Designing an antibody against CutA1

The target is CutA1, a divalent ion tolerance protein from Pterygota: MEYEPGTHSVAYVTAPNDETAKKIARGLVENKLAACVNIIPQITSIYEWKDKIEEDSEVLMMIKTRTSIIEELTKYVRENHPYEVCEVITLPIQSGNPPYLKWLGEAVKEKN

The starting antibody Fv, numbered sequentially along each chain (H: heavy, L: light; target residues have no prefix): VH: EVKLQESGGGLVQPGGSLKLSCATSGFGGQKVEDYWVRQTPEKRLEWVAYINSNGRETYYPDTVKGRFTISRDNAKNTLYLQMSRLKSEDTAMYYCAREIILTYKVYWGQGTTVTVSS VL: DIVLTQSPSSLSASLGDTITITCHASQNVNIFVSWYQQKPGNIPKLLIYKASNLQTGVPSRFSGSGSGTGFTLTISSLQPEDIATYYCQQDYGNTMTFGGGTKLEIK

Every structure and effect described here is predicted by computer, not measured.

Problem. The starting design is the current lead, and its L:Gly93 grazes Lys50 and Lys52. True or false: L:G93S is predicted to outperform it.

Solution. False, the two tie. The serine forms a backbone-to-backbone hydrogen bond with Lys50, but L:Asn30 loses its bond to Asp51, perhaps cancelling the gain.

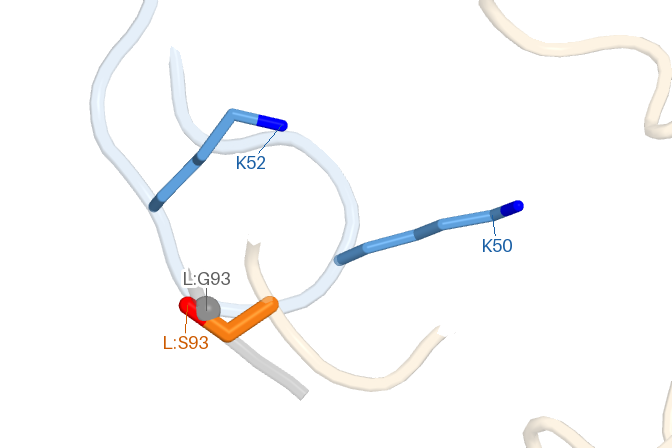
L:G93S beside Lys50 and Lys52, with the old side chain gray, the new one orange and target residues blue. Dashes in these pictures mark polar contacts in a single prediction; a bond that most other predictions lack is treated as absent in the text.

Problem. H:Leu102 packs against Trp49 and Val85. Claim: H:L102P improves predicted binding. Agree or disagree?

Solution. Disagree; it is about equal. Proline keeps only Val85, while H:Lys31 trades its Tyr83 packing and Asp56 salt bridge for contact with Tyr47. Leucine's reach to Trp49 seems dispensable.

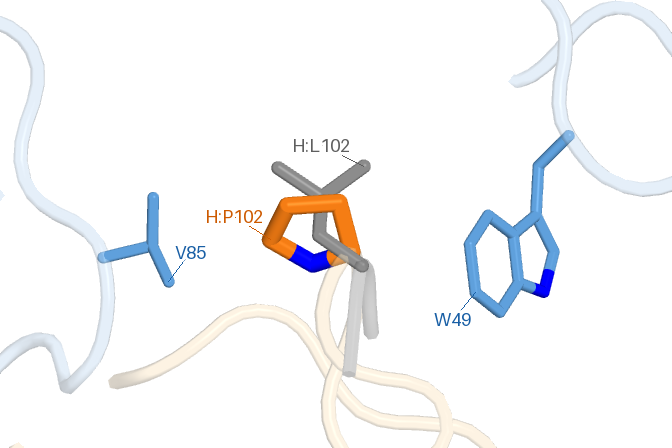
H:L102P with Trp49 and Val85.

Problem. H:Tyr104 rests on Trp49 and Lys50, and L:Gly93 skims Lys50 and Lys52. Is a candidate with H:Y104I and L:G93S predicted to bind more tightly or loosely?

Solution. More loosely. Isoleucine keeps Trp49 but loses Lys50, and H:Glu33 switches its salt bridge from Lys52 to Lys50. Since L:G93S alone is neutral, the likely cost is losing the ring that lies against the lysine.

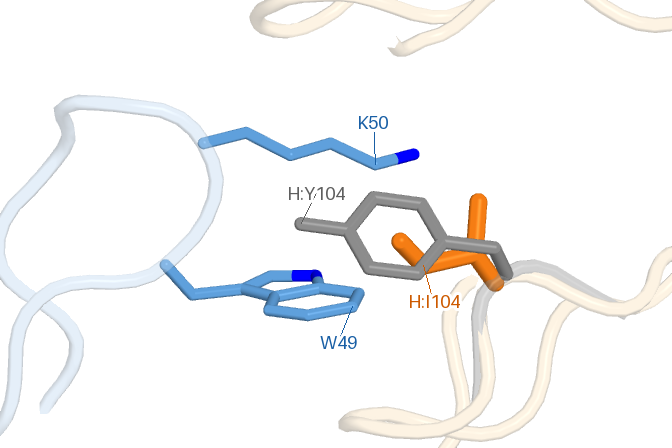
H:Y104I with Trp49 and Lys50.

Problem. H:Asn54 hydrogen-bonds to the Glu55 backbone, and L:Asn94 brushes Lys52. Following H:N54Y and L:N94D, how does predicted binding compare?

Solution. It is worse. No reliable pose emerges, so contacts cannot explain the loss or assign it to either mutation.

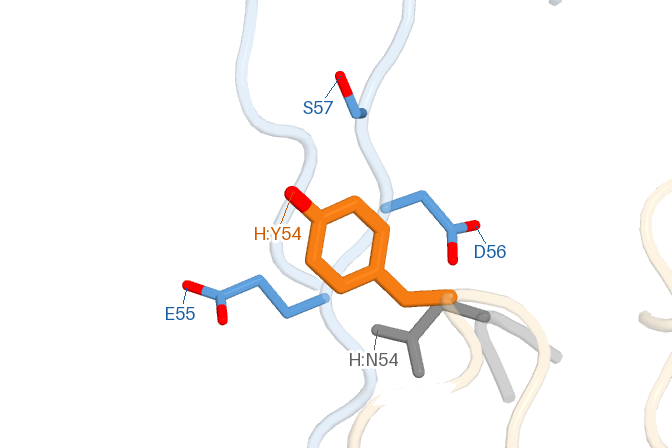
H:N54Y near Glu55, Asp56 and Ser57.

Problem. Return to H:Tyr104, lying against Trp49 and Lys50. True or false: H:Y104R would beat the current lead in predicted binding.

Solution. False, it underperforms. Arginine touches both residues but puts a positive charge beside Lys50. That repulsion, with H:Ser53 losing its bond to Glu54, probably outweighs new Lys50 contacts from H:Glu33 and H:Tyr35.

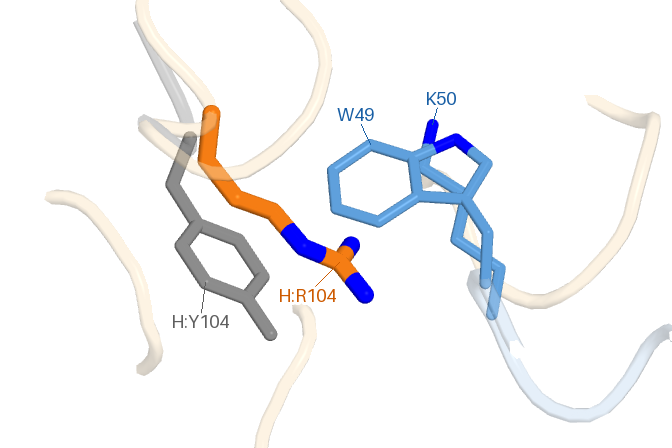
H:Y104R with Trp49 and Lys50.

Problem. H:Tyr50 hydrogen-bonds to Lys52, and H:Leu102 meets Trp49 and Val85. Claim: H:Y50N with H:L102W makes a better predicted binder. Agree?

Solution. Disagree; it does worse, and its placement is uncertain. Tryptophan may be too bulky where leucine and proline fit, but the loss of the tyrosine could equally be responsible.

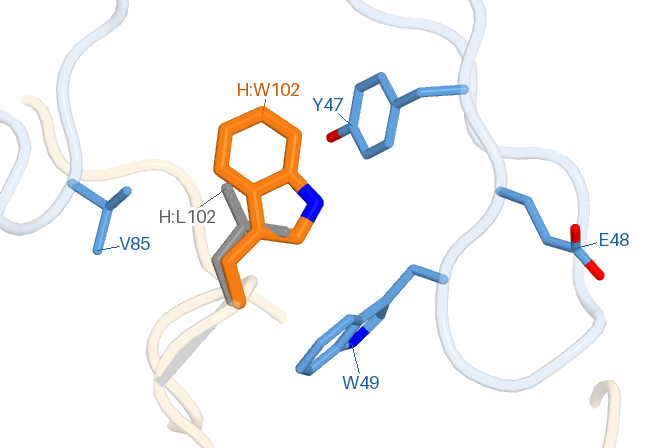
H:L102W near Tyr47, Glu48, Trp49 and Val85.

Problem. H:Gly28 has no stable target contact, while L:Tyr92 packs against Asp51. Do H:G28F and L:Y92L together tighten or loosen predicted binding?

Solution. They loosen it. Both add hydrophobic side chains, but without a trustworthy pose the cause stays open.

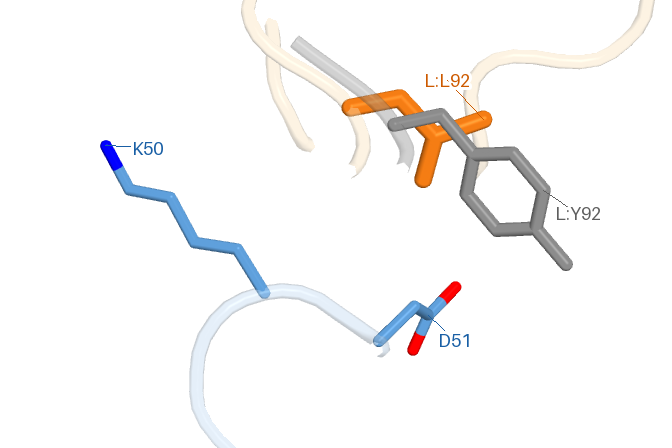
L:Y92L near Lys50 and Asp51.

Problem. H:Tyr104 covers Trp49 and Lys50, and L:Asn94 just reaches Lys52. After H:Y104W and L:N94Y, how does the candidate fare?

Solution. It is predicted to bind comparably. Tryptophan keeps both contacts and the new tyrosine packs against Lys52; H:Glu33 gains a salt bridge to Lys50, while L:Asn30 releases Asp51. Set beside isoleucine and arginine, this suggests that H:104 prefers an aromatic ring.

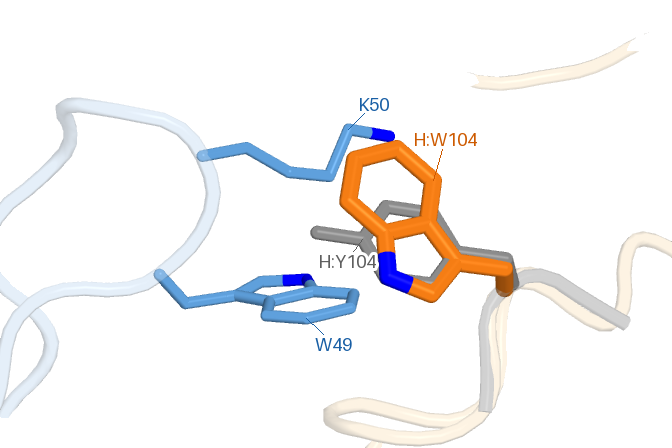
H:Y104W with Trp49 and Lys50.

Problem. H:Gly28 makes no lasting contact, whereas H:Lys105 packs against Glu84 and forms a salt bridge with it. True or false: H:G28S with H:K105G is expected to bind better.

Solution. False, it falls behind. Serine only grazes Pro82, and glycine abandons Glu84. The missing charge pair is a plausible cause, though neither mutation is tested alone.

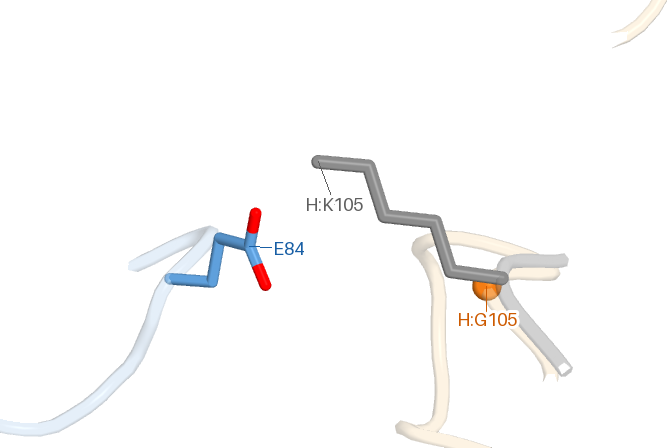
H:K105G beside Glu84.

Problem. H:Thr103 also packs against Glu84. Claim: H:T103A improves predicted binding. Agree or disagree?

Solution. Agree, and this candidate becomes the current lead. Alanine still touches Glu84, and H:Ile100 now joins it. H:Gln30 gains a hydrogen bond to the Pro82 backbone, and H:Glu33 packs against Trp49. The smaller side chain may let the surrounding loops settle closer.

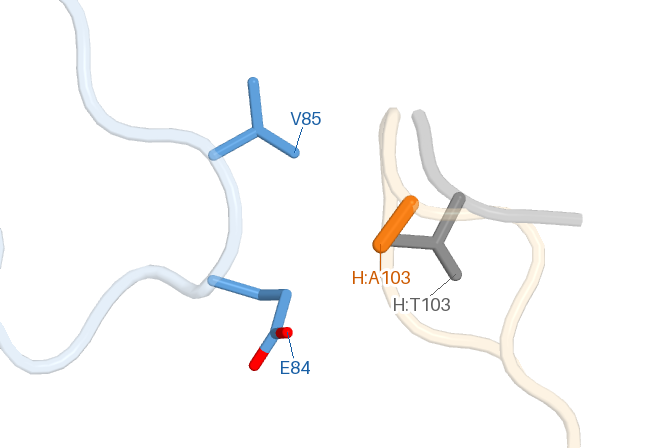
H:T103A with Glu84 and Val85.

Problem. H:Ile101 sits against Tyr47 and Trp49. Relative to the current lead, is H:I101A a tighter or looser predicted binder?

Solution. Far looser. Alanine only skims Trp49 and Val85. Neighbors suffer too: H:Glu99 leaves Trp49, H:Glu33 loses Lys52 and H:Ser53 loses Glu54. Isoleucine's hydrophobic bulk against the aromatic rings probably anchors the region.

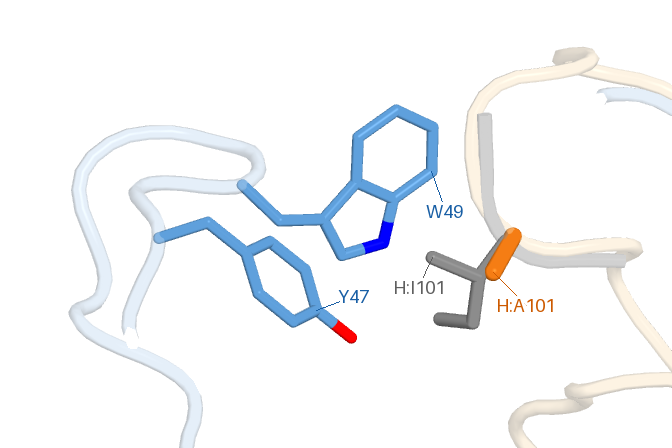
H:I101A with Tyr47 and Trp49.

Problem. L:Tyr92 leans on Asp51, and L:Gly93 lightly touches Lys50 and Lys52. Following L:Y92R and L:G93N, how does predicted binding compare?

Solution. It is better, and both mutations enter the current lead. Arginine keeps the Asp51 packing and adds a salt bridge. Asparagine packs against Lys52 and bonds backbone-to-backbone with Lys50, although H:Arg56 loses a salt bridge to Glu55. Matching this charged loop probably helps, but the credit cannot be divided.

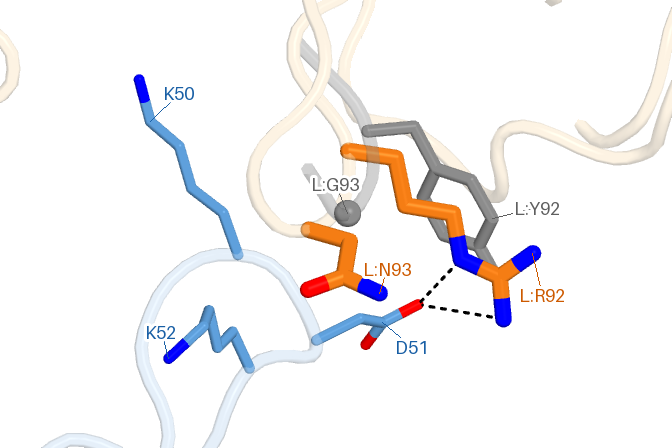
L:Y92R and L:G93N with Lys50, Asp51 and Lys52.

Problem. H:Glu33 hydrogen-bonds to and packs against Trp49, pairs with Lys50 and lies near the like-charged Glu54. H:Ser53 hydrogen-bonds to Asp56. True or false: H:E33F with H:S53K would raise predicted affinity.

Solution. False, it drops. Phenylalanine packs against Trp49 and Glu54, while lysine merely brushes Pro16 and Tyr83. Both surrender their polar bonds, and H:Asn52 and H:Asn54 lose theirs to Glu54 and Glu55. Together, the larger side chains seem to disrupt this network.

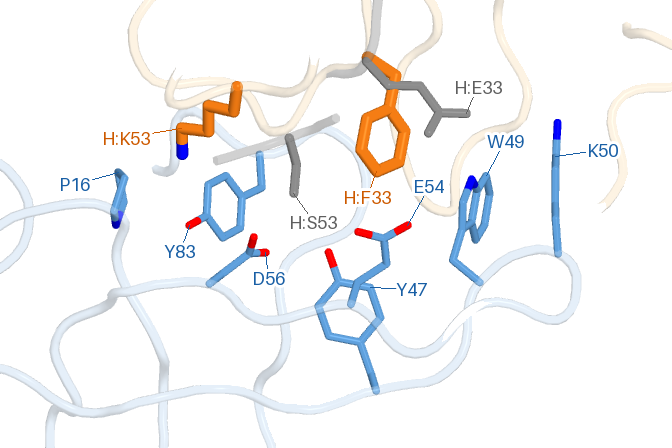
H:E33F and H:S53K among Pro16, Tyr47, Trp49, Lys50, Glu54, Asp56 and Tyr83.

Problem. L:Thr95 has no steady contact with the target. Claim: L:T95S is a better predicted binder. Agree?

Solution. Disagree; it is about equal. Serine makes no contact either, so the missing methyl group presumably matters little.

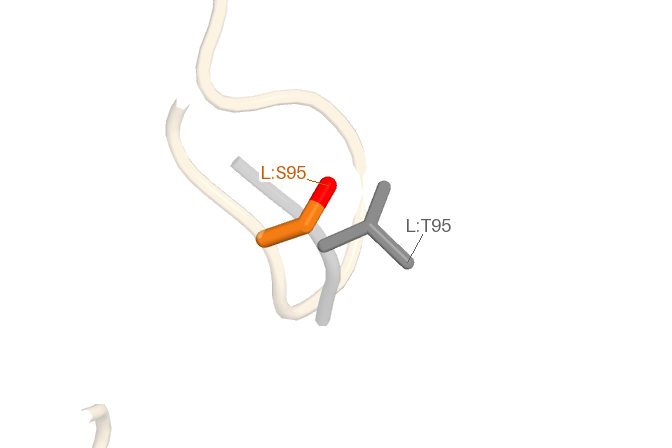
L:T95S, with no target residue close enough to draw.

Problem. L:Met96 likewise stays clear of the target. Is L:M96L expected to bind more tightly or loosely?

Solution. Neither; it matches the current lead. One hydrophobic side chain replaces another, and leucine also stays off the target.

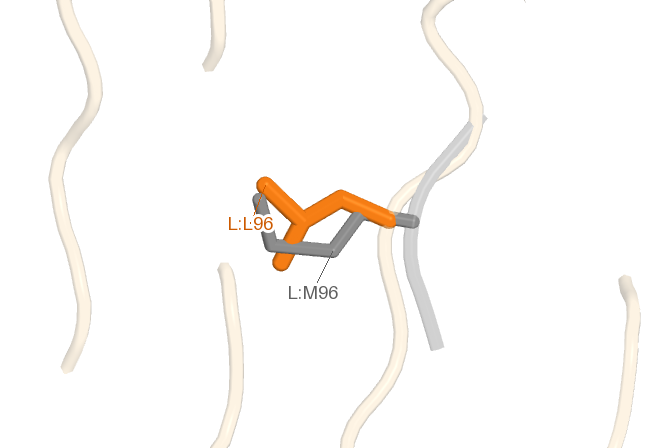
L:M96L, with no target residue within drawing range.

Problem. H:Glu99 packs against Trp49 and pairs with Lys50. L:Asn93 bonds to the Lys50 backbone and touches Lys52. What do H:E99Y and L:N93D do to predicted binding?

Solution. They weaken it. Tyrosine gives up the salt bridge and scarcely reaches Trp49 or Lys50. Aspartate keeps the backbone bond but not the Lys52 packing, and H:Tyr104 slips off Lys50. Poorer support for Lys50 is a likely reason, though either mutation may contribute.

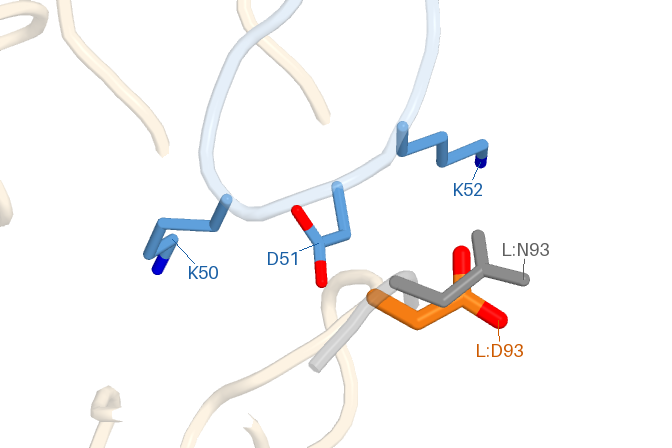
L:N93D with Lys50, Asp51 and Lys52.

Problem. H:Tyr50 now only grazes Glu54, and H:Ile100 packs against Glu84. True or false: H:Y50F with H:I100L is predicted to outperform the current lead.

Solution. False, they tie. Phenylalanine makes no steady contact, and leucine keeps Glu84. H:Lys31 loses its salt bridges to Asp56 and Glu58 but bonds to the Ser57 backbone, and H:Arg56 regains Glu55. These exchanges may balance out.

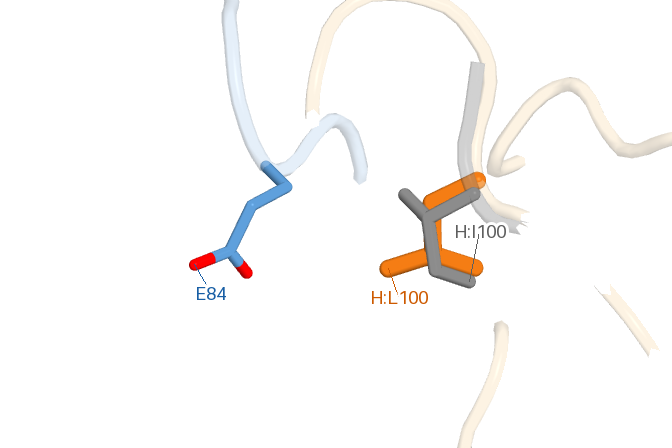
H:I100L beside Glu84.

Problem. H:Gly29 skims Pro16, Pro82 and Tyr83, while L:Thr95 stays off the target. Claim: H:G29D with L:T95S improves predicted binding. Agree or disagree?

Solution. Agree, and both are kept. Aspartate packs against Pro16 and Pro82 and hydrogen-bonds to Asn17. The serine still touches nothing and is neutral alone, so the gain probably comes from aspartate filling space that glycine leaves empty.

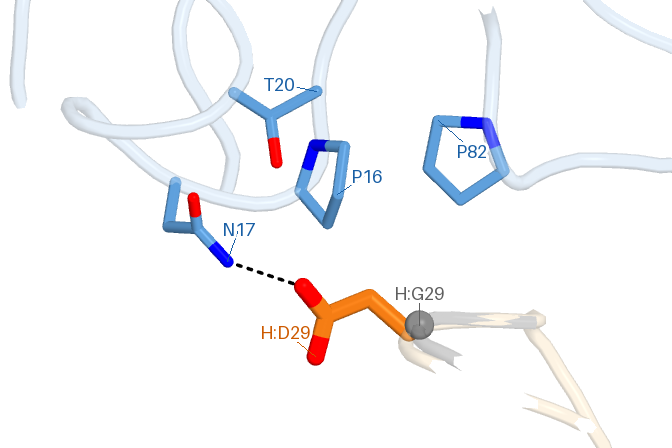
H:G29D with Pro16, Asn17, Thr20 and Pro82.

The best design carries H:G29D, H:T103A, L:Y92R, L:G93N and L:T95S. It has a confidently modelled interface and is predicted to bind far better than the starting antibody.

Its sequence: VH: EVKLQESGGGLVQPGGSLKLSCATSGFGDQKVEDYWVRQTPEKRLEWVAYINSNGRETYYPDTVKGRFTISRDNAKNTLYLQMSRLKSEDTAMYYCAREIILAYKVYWGQGTTVTVSS VL: DIVLTQSPSSLSASLGDTITITCHASQNVNIFVSWYQQKPGNIPKLLIYKASNLQTGVPSRFSGSGSGTGFTLTISSLQPEDIATYYCQQDRNNSMTFGGGTKLEIK

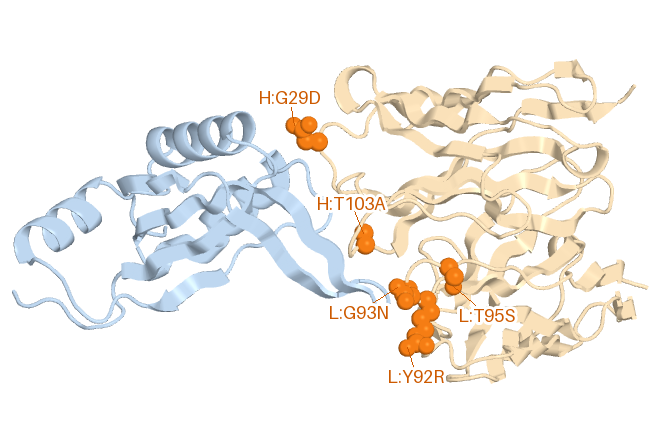
The final complex, with the target pale blue, the binder pale orange and side chains that differ from the start as orange spheres.

What does this target want? The predictions favor a hydrophobic core surrounded by matched charges. At the core, H:101 needs a side chain like isoleucine against Tyr47 and Trp49, and H:104 an uncharged aromatic ring against Trp49 and Lys50. Small alanine suits H:103, beside Glu84.

Around them, the best design meets Lys50 with acidic H:Glu33, H:Glu99 and L:Asp91, Asp51 with L:Arg92, and Glu84 with H:Lys105, while L:Asn93 lies against Lys52. Small polar side chains at H:52 to H:54 bond to the strand from Glu54 to Asp56, and H:Asp29 reaches Asn17. Support for most of these comes from paired mutations or modelled contacts, so it is less certain.

The predictions argue against shrinking H:101, putting a positive charge at H:104, and combining mutations that strip the salt bridges or crowd the polar strand. Conservative changes at L:95 and L:96 appear to make little difference.